# Reading an antibody interface with a Nocardia RES domain protein

The target is a RES domain-containing protein from Nocardia, or possibly one domain of it. The site spans helices, strands and loops, mixing hydrophobic, acidic and basic side chains.

Target sequence: MSFRALGFLRTEMSHLHQEWDAAQIRCLARRLGYTLSETAAFGDRTDNPVQFLIGAAITHDAEAVIVPSLEHFPDGIVPAELVQVTDVITVRPERTYARRPLGEPRGAGDAN

Starting antibody Fv: VH: QVQLQESGPGLVKPSETLSLTCTVSGFLRRGFRIHWVRQAPGKGLEWLGVIDSDEKTNYNTPFTSRLTISVDTSKNQFSLKLSSVTAADTAVYYCAREDVASLSHWGQGTLVTVSS VL: EIVLTQSPDFQSVTPKEKVTITCRASQSVGNNVHWYQQKPDQSPKLLIKHTSYLQSGIPSRFSGSGSGTDFTLTINSLEAEDAATYYCQQLTQYPPTFGQGTKLEIK

This is the structural model for those sequences.
């Protein structure tokens, strides 16, 4: 019935606003119709949170990972390996990066 | 719980257009991807194409000139049209929902026979 | 296009024995390989997703392993209800492709 999502944030990026960022993730998940399984919060010494997120998304059948902003990912961009598995949704700005297979050329064979 | 059901005519004449509908029960609003896969009698699985929630399609190369996949989101109905059919298009046709990059839910399939 | 080659094509197996089915990809597919079970006159059923993750409701006697180009589905202690055809599938890139299938039969 409901669609599942995971929350993700880095504690050093949220700084003093971690609880507020987590609340924003919960609010966005509810508004978009997701059941939020959990929000994973990682400290600054975590060296590869993306692999954890991939595994968690597969395990929970999460259709989206919700983050406060892209700055919470390593390198500040949407990880290609994560978006192959699940949608990535940011709170600020509110944006959805839809999942897609690796190397997919958009519109190949589309005459229009 | 997501359920898919294919429907359409079981018999299609050569050179005509095969037209199928997949009805998806349950909630289908965000991030859906619906795939079409077929299986000739006694043969393996053959991927035909996919449509996503932006109505963007990707078709398997042999079918790009003959295949159209579309959706009516108000009815949660997906359509497959395959033009200029021959006996080689005789198969069971499945629709399937993708979850987390795997085909987690399949319809029961519908046999389409191409015969005079 | 990525070709998946399964081995064996067919195997007749005694109940309670261990069964191993392999899937080899013509190029690297990472871990985006999935296994389906199809019984006669039924639609395929997802067993294992992403190489090694067991789909909900699937018995623990099923497991998967591998990476890159070589993948394995294992059934520990085969049961009579496991007689079916098994397919691997990659969705690393379009077009998604399936292996040719492995039919398991019970002696």
């Amino acid at each position: 019935m409901s669609f599942r999502a995971l929350g993700f944030l880095r504690t050093e990026m949220s700084h003093l606003h971690q609880e507020w960022d987590a609340a924003q993730i919960r609010c966005l998940a509810r508004r978009l119709g997701y059941t939020l399984s959990e929000t994973a919060a990682f400290g600054d010494r975590t060296d590869n949170p993306v692999q954890f997120l991939i595994g968690a998304a597969i395990t929970h059948d999460a259709e989206a990972v919700i983050v406060p902003s892209l700055e919470h990912f390593p390198d500040g961009i949407v990880p290609a390996e994560l978006v192959q598995v699940t949608d990535v949704i940011t709170v600020r700005p509110e944006r959805t990066y839809a999942r897609r297979p690796l190397g997919e050329p958009r519109g190949a064979g589309d005459a229009n | 719980q997501v359920q898919l059901q294919e429907s359409g005519p079981g018999l299609v004449k050569p050179s005509e257009t095969l037209s199928l509908t997949c009805t998806v029960s349950g909630f289908l609003r965000r991030g859906f991807r619906i795939h079409w896969v077929r299986q000739a009698p006694g043969k393996g699985l053959e991927w035909l194409g996919v449509i996503d929630s932006d109505e963007k399609t990707n078709y398997n190369t042999p079918f790009t000139s003959r295949l159209t996949i579309s959706v009516d989101t108000s009815k949660n109905q997906f359509s497959l049209k395959l033009s200029s059919v021959t006996a080689a298009d005789t198969a069971v046709y499945y629709c399937a929902r993708e979850d987390v990059a795997s085909l987690s839910h399949w319809g029961q399939g519908t046999l389409v026979t191409v015969s005079s | 296009e990525i070709v998946l080659t399964q081995s064996p094509d067919f195997q007749s197996v005694t109940p309670k024995e261990k069964v191993t089915i392999t899937c080899r990809a013509s190029q690297s597919v990472g871990n985006n390989v999935h296994w389906y079970q199809q019984k006669p006159d039924q639609s395929p059923k997802l067993l294992i997703k992403h190489t090694s993750y067991l789909q909900s409701g699937i018995p623990s006697r099923f497991s998967g392993s591998g990476s890159g180009t070589d993948f394995t589905l294992t059934i520990n202690s085969l049961e009579a209800e496991d007689a079916a055809t098994y397919y691997c599938q990659q969705l690393t890139q379009y077009p998604p492709t399936f292996g040719q299938g492995t039919k398991l039969e019970i002696k």

All structures and binding outcomes here come from computation, not measurement. Numbering runs sequentially along each chain, and antibody residues are labelled heavy or light. Each mutant is compared with the parent, the best design so far.

## 1. Heavy 30 and 57, light 92

What happens with heavy Arg30 to Ile, heavy Thr57 to Tyr and light Thr92 to His?

Result: Predicted binding is about the same, and the parent stays. The antibody sits differently, however. Heavy 30 moves from target Leu32 to Met1, while light 92 trades its backbone pairing with target Leu102 for hydrogen bonds to target Arg31 and Glu94. Heavy 57 has no lasting contact either way.

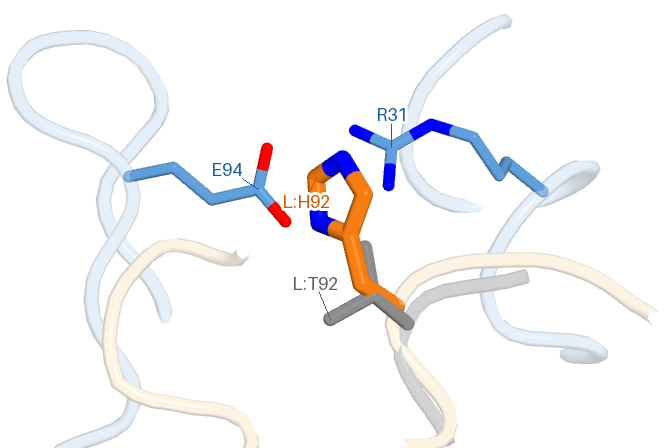
Light Thr92 to His, with the old binder overlaid on the new pose, shows the old side chain in gray, the new in orange, and target Arg31 and Glu94 in blue. Here and below, any dashes link polar atoms that lie close in one sampled model; only those that persist from model to model count as bonds in the text.

## 2. Heavy 56

Does heavy Lys56 to Gln matter?

Result: The mutant is predicted to bind about as well, and is not kept. Neither side chain steadily engages the target, so this positive charge seems dispensable.

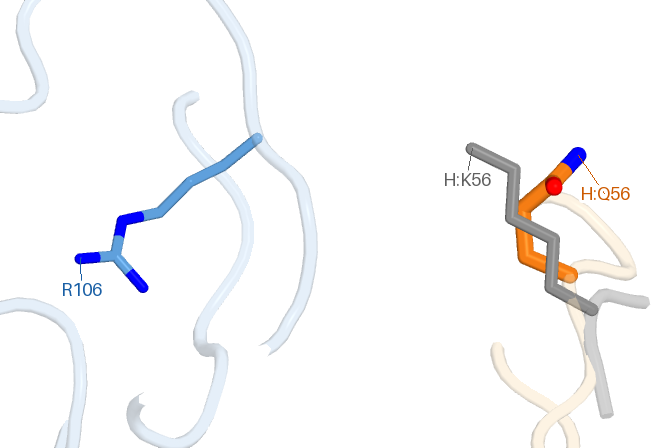
Heavy Lys56 to Gln is shown with target Arg106.

## 3. Heavy 30, light 53

How do heavy Arg30 to Lys and light Tyr53 to Glu fare?

Result: This pair is predicted to bind far worse. In the parent, heavy Arg30 rests on target Leu32 and light Tyr53 on target Ile58. The mutant cannot be placed reliably, but a carboxylate would plausibly be a poor partner for that hydrophobic helix residue, Ile58.

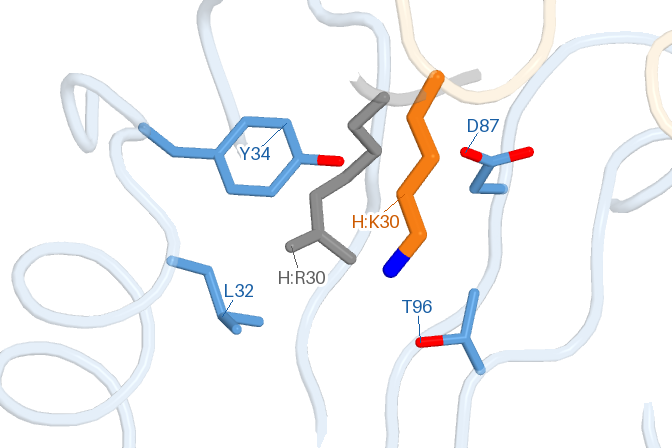
Heavy Arg30 to Lys is shown with target Leu32, Tyr34, Asp87 and Thr96.

## 4. Heavy 58, light 53 and 93

What about heavy Asn58 to Ser, light Tyr53 to Leu and light Gln93 to Tyr?

Result: The mutant is predicted to bind worse. Its placement is uncertain, leaving the cause open. The parent's heavy Asn58 only grazes target Glu104, and light Gln93 grazes target Pro101 and Leu102, so the ring removed from beside target Ile58 is one suspect.

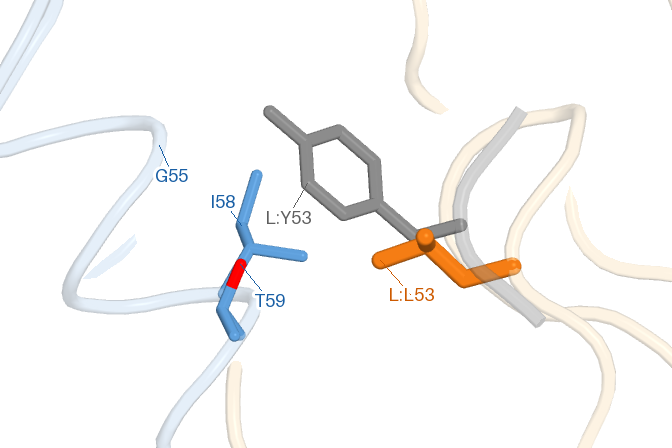
Light Tyr53 to Leu is shown with target Gly55, Ile58 and Thr59.

## 5. Heavy 30, 52 and 56

What follows from heavy Arg30 to Ile, Asp52 to Arg and Lys56 to Ser?

Result: Predicted to bind far better, this mutant becomes the parent. Heavy Asp52 had no stable contact, whereas the longer, positive Arg52 forms a salt bridge with target Glu104, despite nearby target Arg100. Heavy Ile30 still meets target Leu32, and heavy Ser56 remains unengaged.

Elsewhere, heavy Arg29 gains salt bridges to target Glu63 and Asp87, while some packing on target Val85 and Pro101 is lost. Better charge pairing probably explains the gain, though no substitution is isolated.

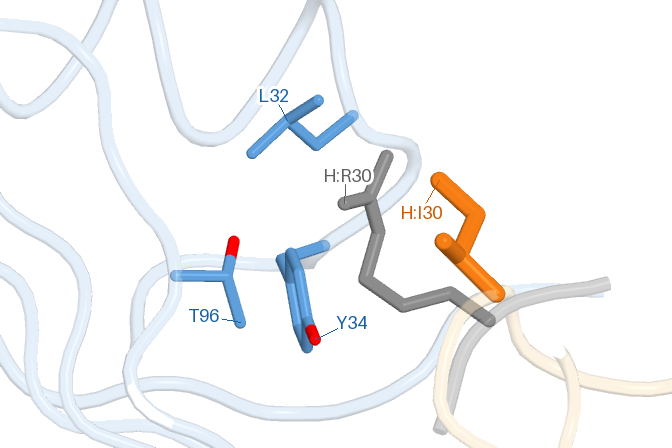
Heavy Arg30 to Ile is shown with target Leu32, Tyr34 and Thr96.

## 6. Heavy 30 and 100

Where do heavy Ile30 to Arg and Val100 to Leu lead?

Result: The mutant is predicted to bind better, and both substitutions carry forward. Heavy Val100 lay against target Ile58 and Asp61; leucine meets target Asp61, Glu63 and Val85. The restored heavy Arg30 only brushes target Leu32, Tyr34 and Asp87. Leucine's extra reach may fill its space better, but the two changes share the credit.

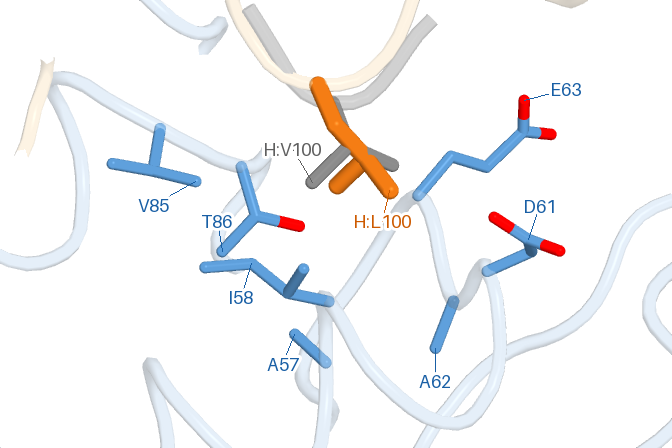
Heavy Val100 to Leu is shown with target residues including Ile58, Asp61, Glu63 and Val85.

## 7. Heavy 29 and 57, light 94

What do heavy Arg29 to Lys, heavy Thr57 to Phe and light Tyr94 to Met do?

Result: Predicted binding is far worse, and no dependable complex emerges. Lysine may not span target Glu63 and Asp87 as arginine's broad guanidinium does. Methionine may also fit poorly where the tyrosine lay along target Gly103, Glu104 and Pro105. Heavy Thr57 had no steady contact to lose.

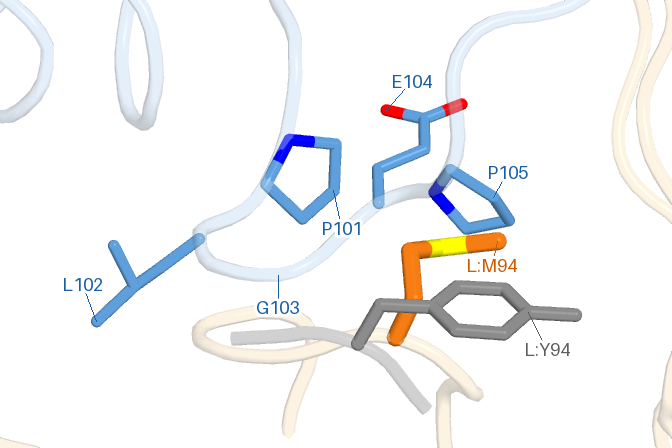
Light Tyr94 to Met is shown with target Pro101 through Pro105.

## 8. Heavy 29 and 30, light 93

How about heavy Arg29 to Phe, heavy Arg30 to Ile and light Gln93 to Arg?

Result: This combination is predicted to bind far worse, with no trustworthy structure to inspect. Phenylalanine cannot replace the salt bridges of heavy Arg29, and light Gln93's packing on target Leu102 may suffer too. Heavy Ile30, tolerated earlier, is a less likely cause.

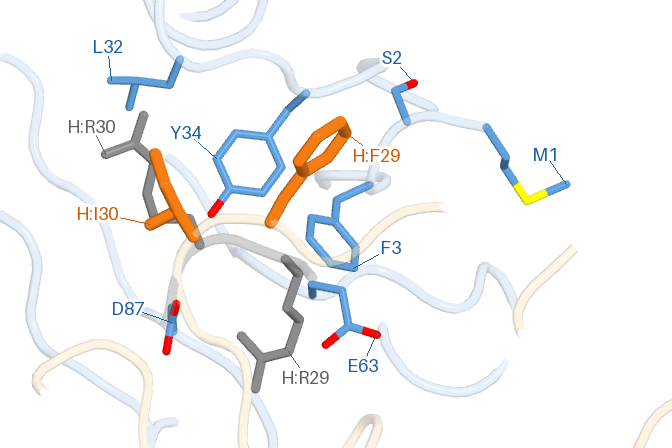
Heavy Arg29 to Phe and Arg30 to Ile are shown with target residues including Phe3, Leu32, Glu63 and Asp87.

## 9. Light 53

What does light Tyr53 to Leu do alone?

Result: The mutant is predicted to bind far worse, and its position on the target becomes uncertain. This isolates the tyrosine that covers target Ile58. Since leucine is also hydrophobic, the ring's size and flat shape probably matter.

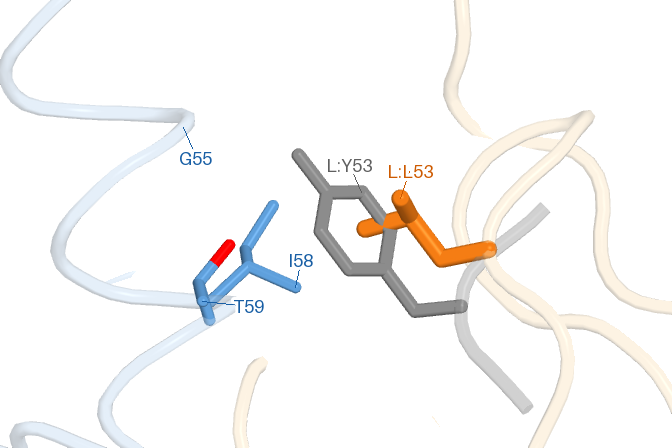
Light Tyr53 to Leu is shown beside target Gly55, Ile58 and Thr59.

## 10. Heavy 29, light 91

What comes of heavy Arg29 to Ile with light Leu91 to Pro?

Result: Far worse binding is predicted. Heavy Ile29 gives up arginine's packing on target Phe3 and its salt bridges to target Glu63 and Asp87. Light 91 skims target Pro101 before and after, while heavy Arg33 switches from target Glu104 to Asp87. Lost charge pairing is a likely cause, though proline could also distort its loop.

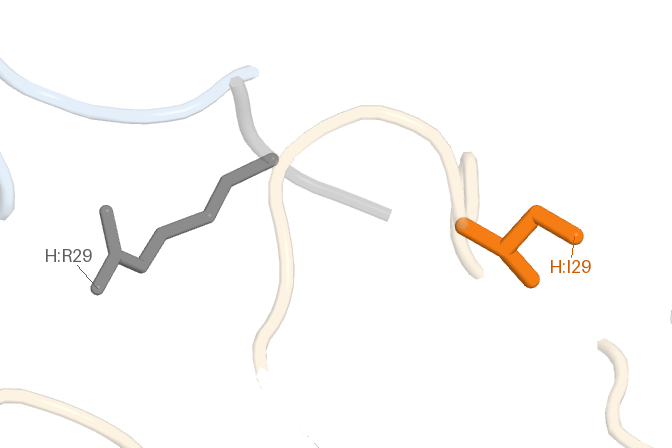
Heavy Arg29 to Ile is shown with the old binder overlaid on the new pose and no target residue near enough to draw.

## 11. Heavy 58 and 100

How does the parent respond to heavy Asn58 to Asp and Leu100 to Val?

Result: The mutant is predicted to bind far worse. Heavy Asp58 puts a negative charge beside target Glu104, which loses its salt bridge to heavy Arg33. Heavy Val100 exchanges target Glu63 for Ile58, and heavy Arg29 releases target Asp87. Repulsion and shorter reach may both contribute.

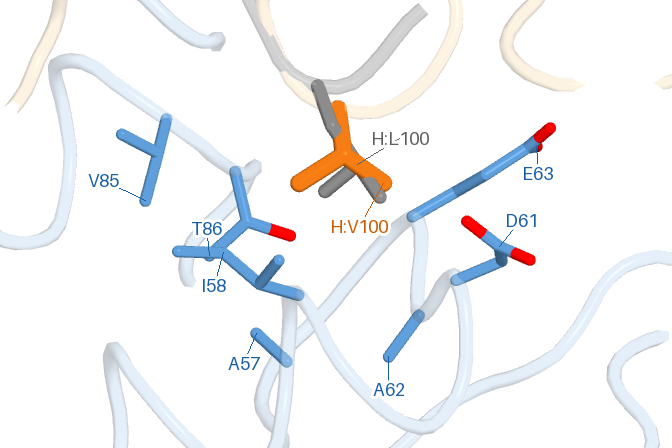
Heavy Leu100 to Val is shown with target residues including Ile58, Asp61, Glu63 and Val85.

## 12. Heavy 58, light 92

What if heavy Asn58 to Asp accompanies light Thr92 to Tyr?

Result: Here too, predicted binding is far worse. Light Tyr92 keeps the backbone hydrogen bond to target Leu102 but leaves target Gln84, and light Y94's neighbors change: it loses target Gly103 and Pro105 and gains Pro101. Heavy Asp58 again lies near target Glu104, suggesting repulsion without proving it.

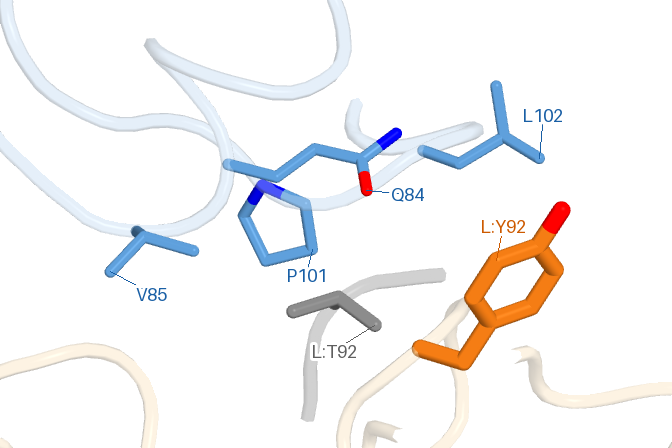
Light Thr92 to Tyr is shown with target Gln84, Val85, Pro101 and Leu102.

## 13. Heavy 33 and 58, light 92

What happens when heavy Arg33 to Lys joins heavy Asn58 to Asp and light Thr92 to Tyr?

Result: The trio is predicted to bind far worse and yields no reliable arrangement. The parent's heavy Arg33 hydrogen-bonds to the backbone of target Arg99 and pairs with target Glu104. Lysine might not manage both, but the other substitutions already fare badly without it.

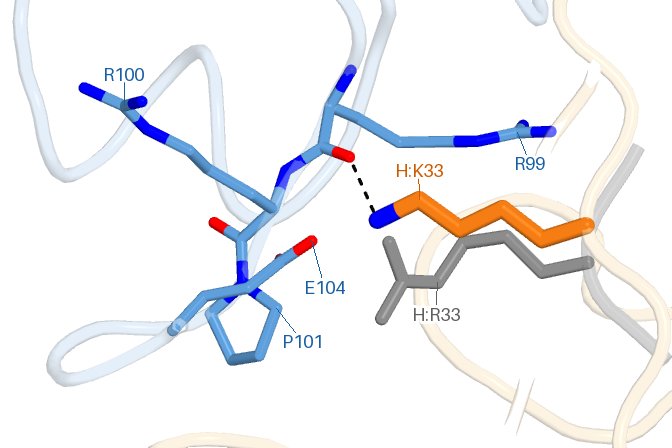
Heavy Arg33 to Lys is shown with target Arg99, Arg100, Pro101 and Glu104.

## 14. Heavy 99

Does heavy Asp99 to His make a difference?

Result: The mutant is predicted to bind better and becomes the parent. Aspartate made no lasting contact, whereas histidine nestles against target Asp61 and Glu63 and hydrogen-bonds to them. A hydrogen-bond donor presumably suits this acidic patch better than another acid. Heavy Arg97 also gains a salt bridge to target Glu63, and heavy Arg30 a hydrogen bond to target Thr96.

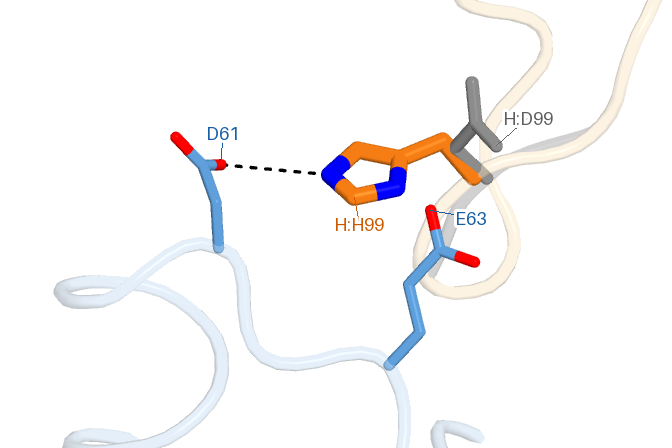
Heavy Asp99 to His is shown with target Asp61 and Glu63.

## 15. Heavy 97 and 101

What is the effect of heavy Arg97 to Thr and Ala101 to Val?

Result: This mutant is predicted to bind far worse. The short, neutral heavy Thr97 loses the salt bridge to target Glu63, and heavy Arg29 loses target Asp87. Heavy Val101 keeps target Arg99 and adds Val85. The lost charge pairs may outweigh that packing, although valine's bulk could itself be unhelpful.

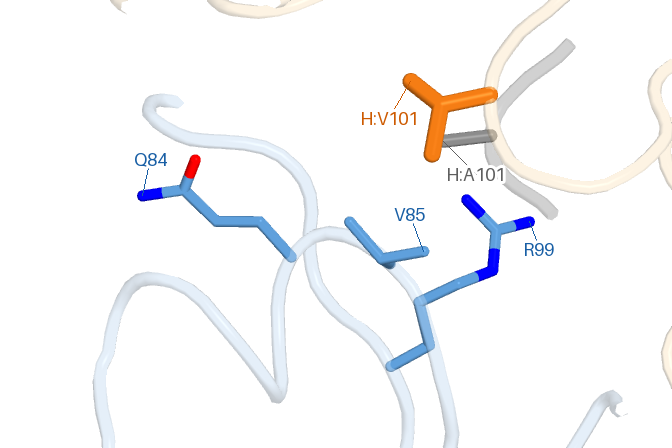
Heavy Ala101 to Val is shown with target Gln84, Val85 and Arg99.

## What this target wants

The best design is mutant 14, predicted to bind far better than the start. It carries heavy Asp52 to Arg, Lys56 to Ser, Asp99 to His and Val100 to Leu.

Final sequence: VH: QVQLQESGPGLVKPSETLSLTCTVSGFLRRGFRIHWVRQAPGKGLEWLGVIRSDESTNYNTPFTSRLTISVDTSKNQFSLKLSSVTAADTAVYYCAREHLASLSHWGQGTLVTVSS VL: EIVLTQSPDFQSVTPKEKVTITCRASQSVGNNVHWYQQKPDQSPKLLIKHTSYLQSGIPSRFSGSGSGTDFTLTINSLEAEDAATYYCQQLTQYPPTFGQGTKLEIK

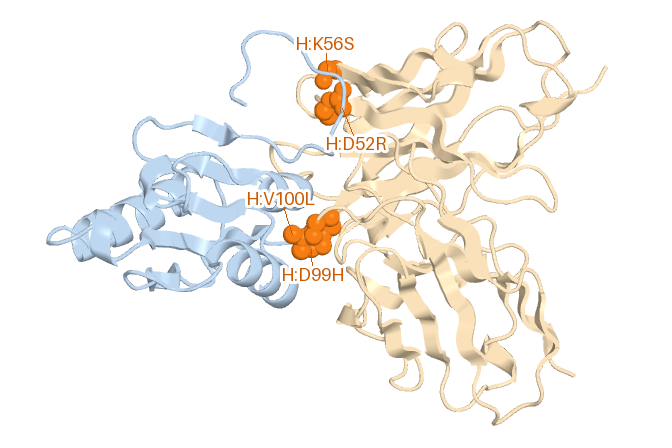
The final complex shows the target in pale blue, the binder in pale orange, and side chains that differ from the start as orange spheres.

The predictions favor positive charges and hydrogen-bond donors facing the target's acids: heavy Arg29 at target Glu63 and Asp87, heavy Arg97 at target Glu63, heavy Arg33 and Arg52 at target Glu104, and heavy His99 at target Asp61 and Glu63. Heavy Glu98 supplies the opposite charge for target Arg99.

For packing, they favor heavy Leu100 near target Val85, aromatic light Tyr53 on target Ile58, and light Thr92 and Tyr94 along the loop around target Leu102, where they pair backbone to backbone.

They disfavor acids at heavy 52, 58 and 99, replacing heavy Arg29 or Arg97, and losing the ring at light 53. Of these preferences, only those at heavy 99 and light 53 rest on single substitutions; the others are inferred from combined changes and modelled contacts.